Nanobody variants against lipoprotein LppV of Mycobacterium adipatum

Target sequence: MAASDAEAELRTRPSFEEARQQYRAAIEGWAAQIASMSPELTWHVKEDSWGGCSGDYVDTAGVHTYAYVVFSAPIADEIWPSALDVVRHGAAQLGAANVTTPVDRPGDHHVVFSGNDGVTVEFGTKAAGVLSATSDCRLRRADMPPGS

Starting nanobody, numbered sequentially along the chain like the target: QVQLQESGGGLVQAGGSLTLSCAVSGLKLNLKAMGWFRQAPGKEREFVAAILLIIGEPYYTDSVKGRFTISRDNAKNTVFLQMNSLKPEDTAVYYCAAGRASLIFYLENEPVYEYWGQGTQVTVSS

Folding the sequences together gives this model.
């Protein structure tokens, strides 16, 4: 795909700023629900950032969001299925319904939800629970034509 | 077809330096991480270093911290491993790997990497 065609495709998507807000709110909501399953479990956002796109969009002005949450403790095996269910449903709402499970053993889980164009949600636990979400490629509002 | 091509391996004296490169060609995927693994004769392959391509965040196994530096050039889809203060125990075949996982704590796990190079030999003599 030529860079001009790729940028035209990105102009059809909601802006990077909208995606950043959407993905940040989603991951915080999931983290809050998971923390409510264990009274002493807390969480914080370790990363709320962005980077250049790859693949078909590598030569565009596009960026994608990266949001990353760390929990204060491991997600116990007893609540893991319920916690995973929160993330699975949320990821599907972002279009990330394809599931792979690189690690699945007691005390050590890693699940990856994938969608189109790099949409990814990851949920894992070992030394601590961790959760990330990455958007598809988007243009910053400043890189879009006015009145689009 | 995605292909990973390592270069920069060779024979070096202990205390010396080498730079490994890994170039990705045929890429149509949104890769999020690249890393290096190594396998010494008679041992299982082990994690060395990885980098999150989106933010440039590196992660290293303990035995190489302070001696090895992983870096990227996303414009060329290339990742580098600068290896300084090499020791005989660094002797191994070094493999480049790439994948779509983006949780840095899991980048040491081989199953998160979908694409692998053929390996390049690094030999450190005493």
């Amino acid at each position: 795909m030529a860079a001009s065609d790729a940028e035209a495709e990105l102009r059809t998507r909601p802006s990077f700023e909208e995606a950043r807000q959407q993905y940040r709110a989603a991951i915080e909501g999931w983290a809050a629900q998971i923390a409510s399953m264990s009274p002493e479990l807390t969480w914080h956002v370790k990363e709320d950032s962005w980077g250049g796109c790859s693949g078909d969009y590598v030569d565009t002005a596009g960026v994608h969001t990266y949001a990353y949450v760390v929990f204060s403790a491991p997600i116990a095996d007893e609540i893991w299925p319920s916690a995973l269910d929160v993330v699975r449903h949320g990821a599907a709402q972002l279009g990330a319904a394809n599931v792979t499970t690189p690690v699945d053993r007691p005390g050590d889980h890693h699940v990856v939800f994938s969608g189109n164009d790099g949409v990814t949600v990851e949920f894992g636990t070992k030394a601590a629970g961790v959760l990330s979400a990455t958007s598809d490629c988007r243009l910053r509002r400043a890189d879009m034509p006015p009145g689009s | 077809q995605v292909q990973l091509q390592e270069s920069g391996g060779g024979l070096v004296q202990a205390g010396g330096s080498l730079t490994l490169s890994c170039a990705v060609s045929g890429l149509k995927l949104n890769l999020k991480a690249m890393g290096w693994f190594r396998q010494a004769p008679g041992k299982e392959r082990e994690f060395v270093a990885a980098i999150l391509l989106i933010i440039g965040e590196p992660y290293y196994t303990d035995s190489v911290k302070g001696r090895f530096t992983i870096s990227r050039d996303n414009a060329k889809n290339t990742v580098f491993l600068q290896m300084n203060s090499l020791k005989p125990e660094d002797t191994a075949v070094y493999y480049c790997a790439a994948g779509r996982a983006s949780l840095i704590f899991y980048l040491e796990n081989e199953p998160v990497y979908e694409y692998w190079g053929q390996g390049t030999q690094v030999t450190v003599s005493s």

All structures and binding outcomes here were computed, with no experimental measurement behind them.

With L103P in CDR3, the predicted affinity of the binder for the target fell. The leucine had packed against target Y68, E122, F123, V130 and S132, and its backbone had hydrogen-bonded to E122. Proline only grazed target H110 and E122. Its ring is compact and leaves no backbone NH to donate, which may explain the loss of both packing and bond. The starting design remained the incumbent.

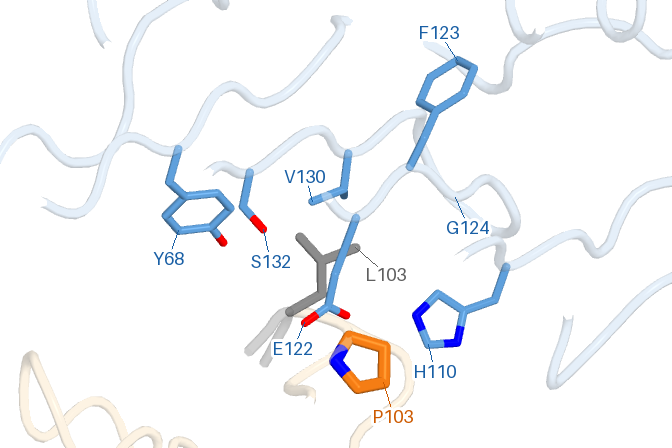
L103P beside target Y68, E122, F123, V130 and S132, with the old side chain gray, the new one orange and target residues blue. In every panel, a dashed line is a polar contact in that particular model; the text goes by what most predictions agree on, which may be fewer bonds.

With I54N in CDR2, modelled binding was far weaker than for the incumbent. The isoleucine had rested on target W50, G51, H64 and Y66, whereas the variant could not be placed on the target with confidence. A polar amide was probably a poor substitute for hydrocarbon on this largely aromatic patch, and I54 was retained.

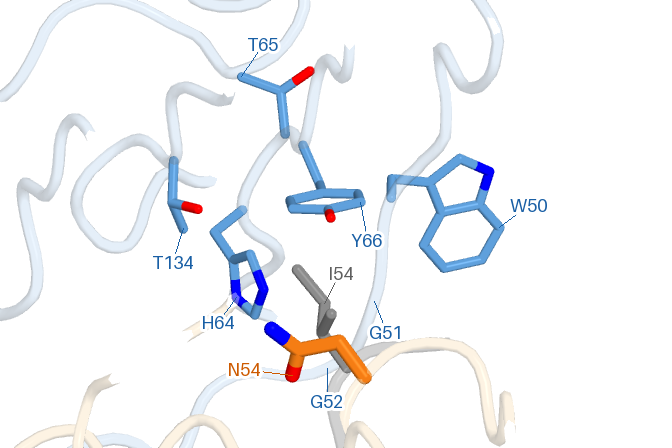
I54N with target W50, G51, H64 and Y66.

As a result of L103K in CDR3, predicted affinity decreased sharply. No reliable bound structure emerged, so the lysine's contacts could not be read. Although target E122 offered a potential charge partner, the leucine had also lain against target Y68, F123 and V130, where burying a charge would presumably be costly. The mutation was dropped.

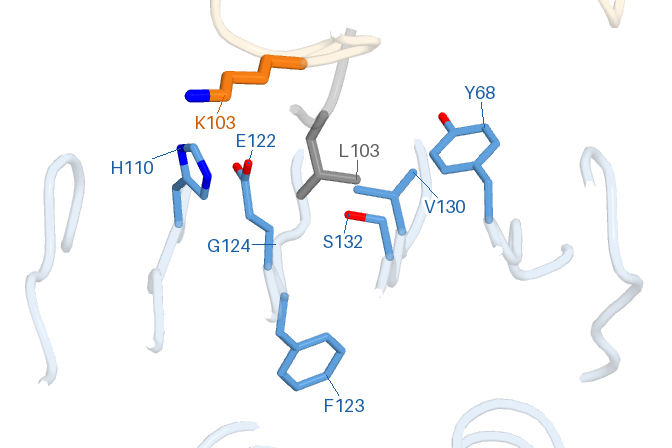
L103K with target Y68, E122, F123 and V130.

R100H, also in CDR3, left the binder about as potent as the incumbent in the prediction. Arginine and histidine alike made only glancing contact with target T120 and E122, so there was apparently little to gain or lose. Binder N30 gave up its hydrogen bond to target S54 without evident cost. The incumbent kept R100.

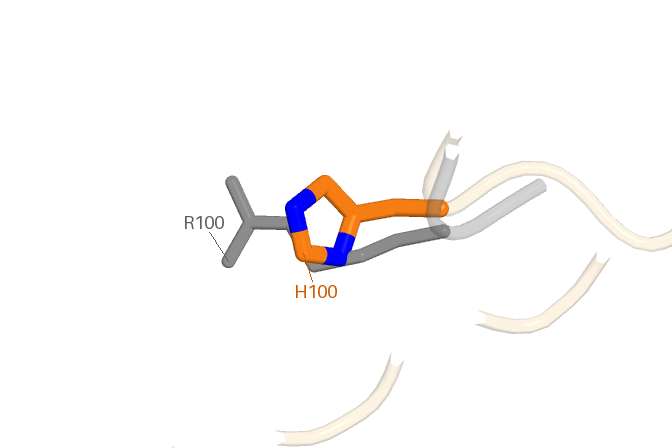
R100H, with no target residue near enough to be drawn.

Set against the incumbent, L31H in CDR1 came out worse in computed binding. The leucine had only brushed target S54, yet the histidine variant had no dependable binding geometry. So faint a contact did not explain the result, although an effect on the shape of CDR1 was possible. L31 stayed.

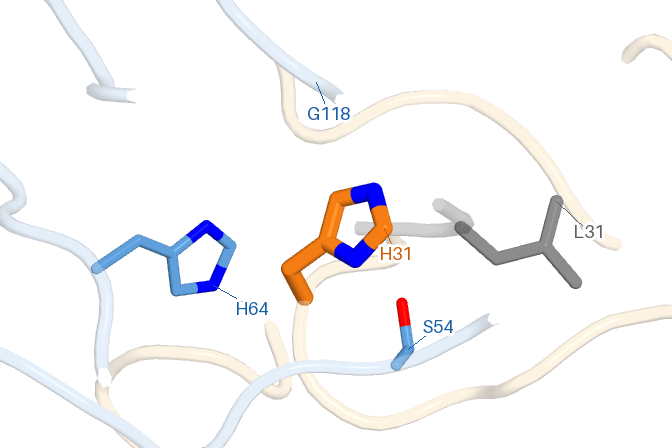
L31H, laid onto the earlier design's pose, with target S54, H64 and G118.

Predicted binding after Y106T in CDR3 deteriorated. The tyrosine had spread over target H110, G124, T125 and V130 and hydrogen-bonded to the backbone of H109 and T125. Threonine reached only H110, through packing and a hydrogen bond, and binder L103 lost its backbone bond to target E122. The short side chain seemed unable to cover enough of this surface, and it was not kept.

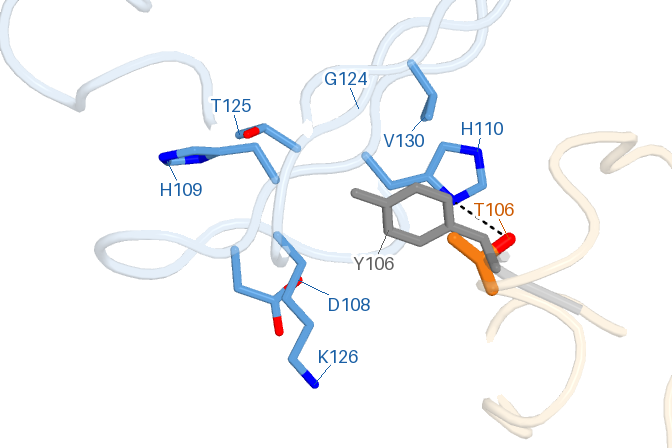
Y106T with target H109, H110, G124, T125 and V130.

With Y106W at the same position, the modelled affinity rose. Tryptophan preserved the packing on target H110, G124, T125 and V130 and extended it to V103, H109 and K126. A hydrogen bond to target D108 replaced the tyrosine's bonds to the target backbone. Elsewhere, binder S102 lost its bonds to target Y66 and S132, and binder N30 its bond to D117. Taken with the threonine result, this suggested that the site rewarded a broad aromatic face. The variant became the incumbent.

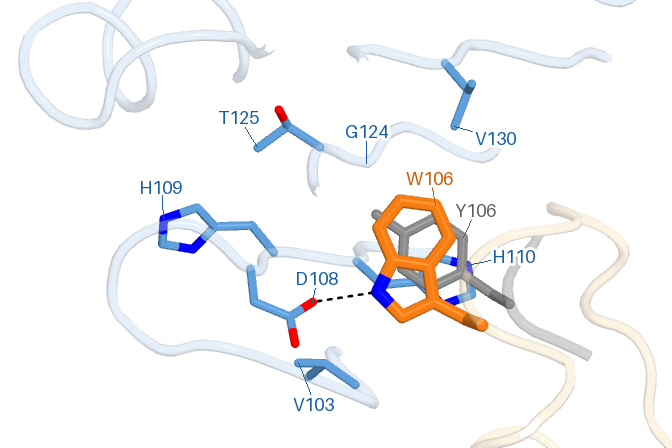
Y106W with target V103, D108, H109, H110, G124, T125 and V130.

With S102W in CDR3, binding was predicted to be much weaker than for the incumbent. The serine had hydrogen-bonded to target E122 through both backbone and side chain, but the variant yielded no trustworthy complex. Tryptophan removed the hydroxyl and was probably too bulky for a spot held so close to the target's strands. S102 was retained.

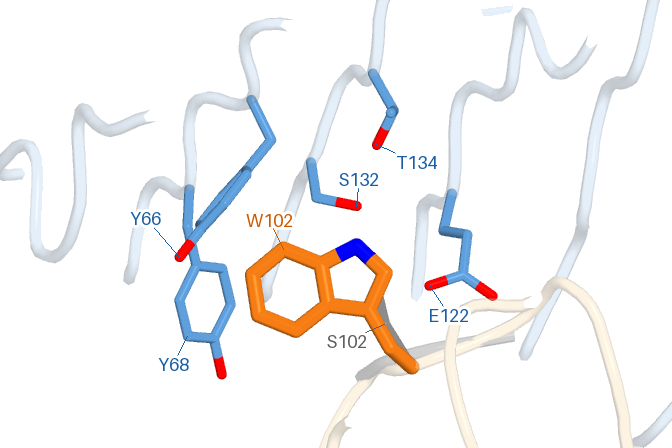
S102W with target Y66, Y68, E122 and S132.

Following L31F in CDR1, computed affinity held. The leucine had no persistent target contact in this incumbent, and phenylalanine merely skimmed target S54. Since a larger ring was tolerated here, size was unlikely to have been the trouble with histidine; the position may simply have preferred a nonpolar residue. The incumbent was unchanged.

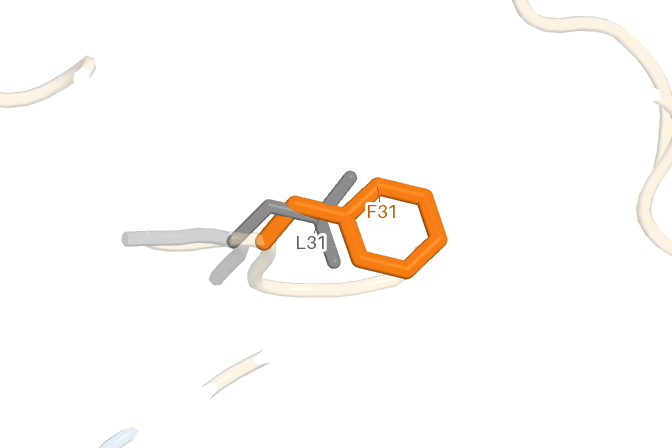
L31F, with no target residue within drawing range.

F105D in CDR3 was predicted to render the binder more potent than the incumbent. The phenylalanine had packed on target K126, A127, A128 and V130. Aspartate gave up that packing and formed a hydrogen bond from its backbone to target K126. A small acidic residue may have suited this lysine-bearing loop better than a hydrophobic ring, although no salt bridge was seen. The new incumbent carried Y106W and F105D.

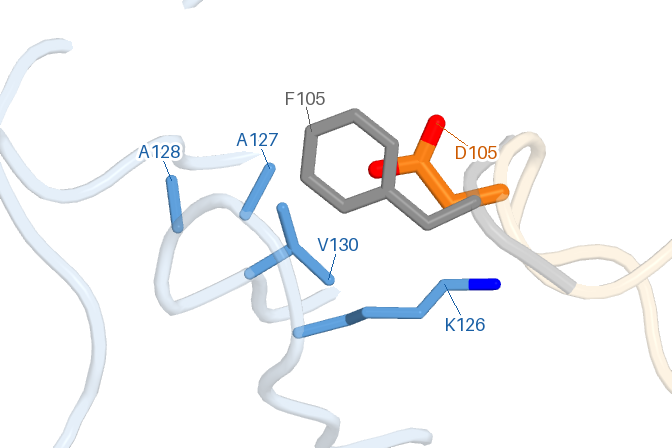
F105D with target K126, A127, A128 and V130.

In the comparison of L103N with the incumbent, predicted binding was far worse. Asparagine kept the backbone bond to target E122 and the contact with V130, and added a hydrogen bond to target S132. However, the leucine's packing on target Y68, H110, E122 and F123 disappeared, as did the bond from binder D105 to target K126. New polar contacts apparently could not make up for the lost hydrophobic fit, and the variant was set aside.

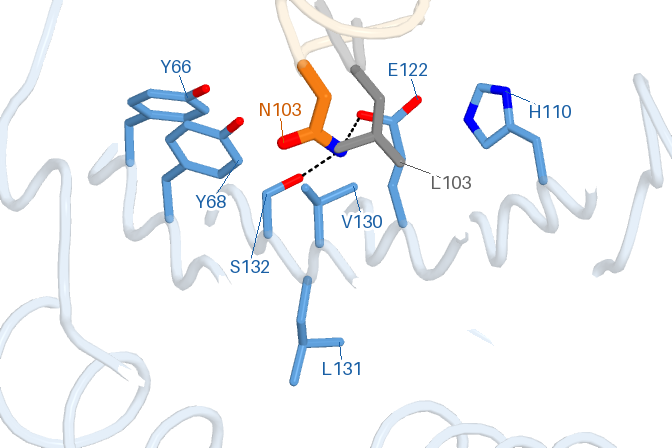
L103N with target Y68, H110, E122, V130 and S132.

Modelled binding after N30K in CDR1 worsened. The asparagine had sat against target D117 and G118, while lysine scarcely reached G118 and formed no salt bridge with D117. Binder framework residue K76 also lost its hydrogen bond to the backbone of target G52. The shorter, neutral side chain seemed to fit this target loop better, and it stayed.

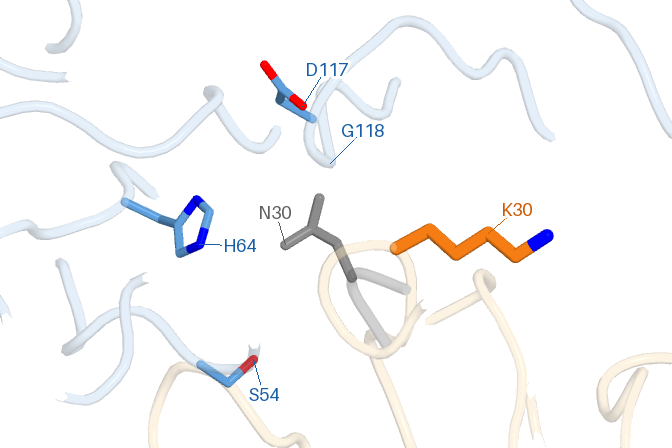
N30K with target S54, H64, D117 and G118.

With I54Q in CDR2, the expected affinity fell. In this incumbent the isoleucine packed on target G51 and T134, and glutamine traded that for a hydrogen bond to the backbone of target W50. Neighboring binder I55 lost contact with target Y66, and the bond from binder K76 to target G52 went too. The penalty was milder than with asparagine in the starting design, but both amides pointed to a preference for a nonpolar side chain. I54 was kept.

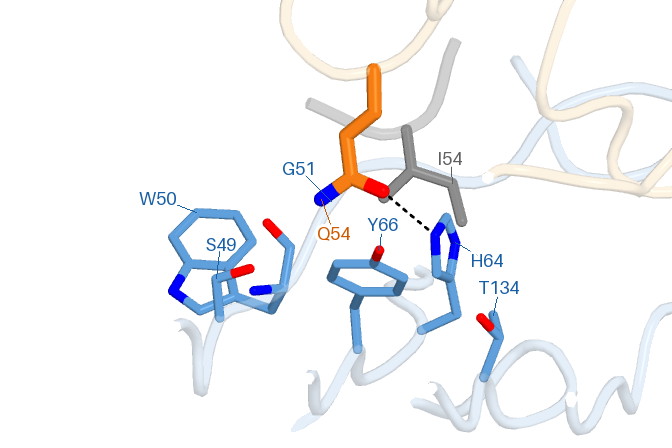
I54Q with target W50, G51, Y66 and T134.

With L103Y in place, computed binding was far weaker than for the incumbent. Tyrosine still packed on target Y68 and V130, but lost H110, F123 and both the packing and backbone bond at E122. Further along CDR3, binder D105 and W106 lost their hydrogen bonds to target K126 and D108, respectively. Together with the proline, lysine and asparagine results, this suggested that the site needed leucine's shape as well as its nonpolar character. The incumbent stood.

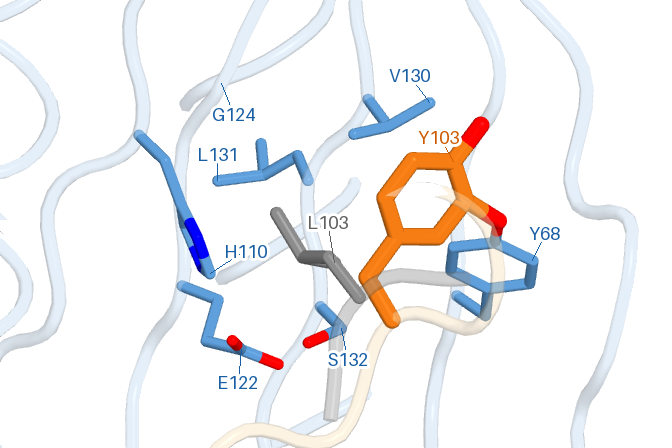
L103Y with target Y68, H110, E122 and V130.

As a result of K32G in CDR1, predicted affinity decreased. The lysine had hydrogen-bonded to target T120 and the backbone of G118 while packing on T134. Glycine, having no side chain, held no lasting contact, and the backbone bonds from binder L103 to target E122 and from binder D105 to target K126 were also lost. The lysine probably helped to position the wider interface, and it was retained.

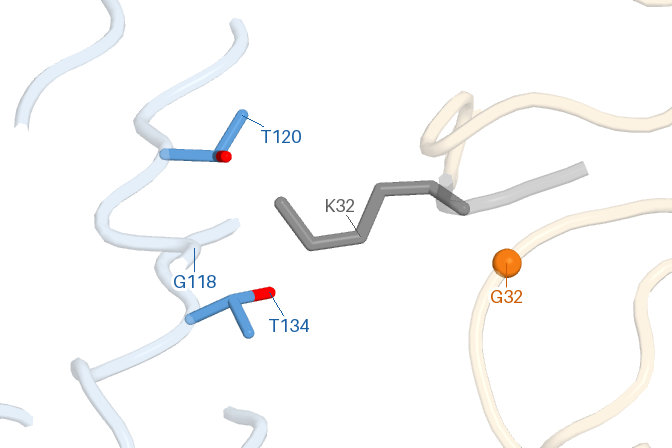
K32G with target G118, T120 and T134.

K28T in CDR1 made the binder more potent than the incumbent, according to the prediction. The position itself hardly engaged the target, with lysine grazing target G55 and threonine grazing S54. Its neighbors did gain contacts: binder L27 packed on target S54, and binder L29 on target S54 and H64. The benefit therefore seemed indirect, perhaps because threonine let CDR1 settle closer to the target. The mutation was carried forward.

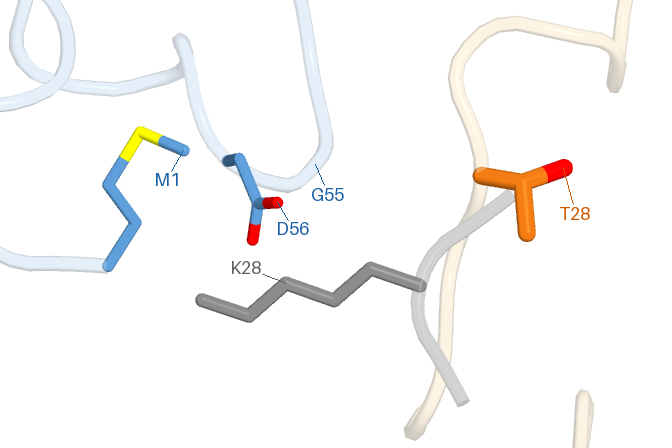
K28T with target M1, G55 and D56.

The best design overall combined K28T, F105D and Y106W. It was predicted to bind far better than the starting nanobody, with a confidently modelled interface.

Final sequence: QVQLQESGGGLVQAGGSLTLSCAVSGLTLNLKAMGWFRQAPGKEREFVAAILLIIGEPYYTDSVKGRFTISRDNAKNTVFLQMNSLKPEDTAVYYCAAGRASLIDWLENEPVYEYWGQGTQVTVSS

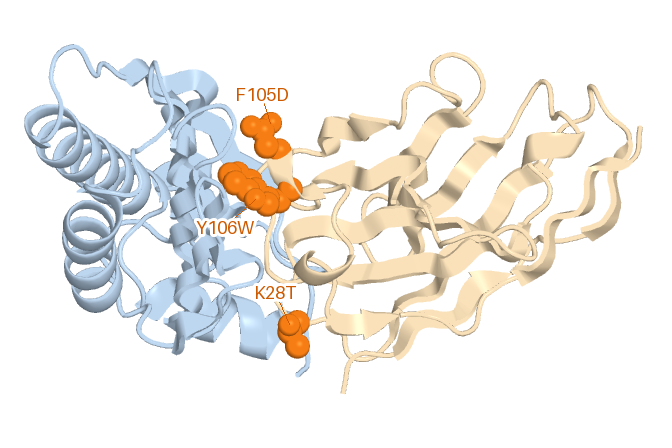
The final complex, with the target pale blue, the binder pale orange and the side chains that differ from the start as orange spheres.

The predictions favored a CDR3 fitted closely to the target's strands. Binder position 103 was especially sensitive, with leucine packing on target Y68, H110, E122, F123 and V130 and outperforming proline, lysine, asparagine and tyrosine. Beside it, binder 102 favored a small serine bonded to target E122 over a bulky tryptophan. Binder 106 favored a large aromatic, with tryptophan covering target V103, H110, G124 to K126 and V130 and bonding to D108. At binder 105, next to the target K126 loop, aspartate was preferred to phenylalanine.

Outside CDR3, the predictions favored nonpolar isoleucine at binder 54, against target G51, H64 and T134, and lysine at binder 32, reaching target G118 and T120. They also preferred asparagine to lysine at binder 30, and threonine to lysine at binder 28, where the flanking leucines then met target S54. Binder 31 and 100 offered no gain from the mutations tried. The changes to avoid, on this computed evidence, were replacing L103, putting an amide at 54 or histidine at 31, adding bulk at 102, and trimming the side chains at 32 or 106. A new hydrogen bond did not rescue predicted binding when it came at the expense of packing at 54, 103 or 106.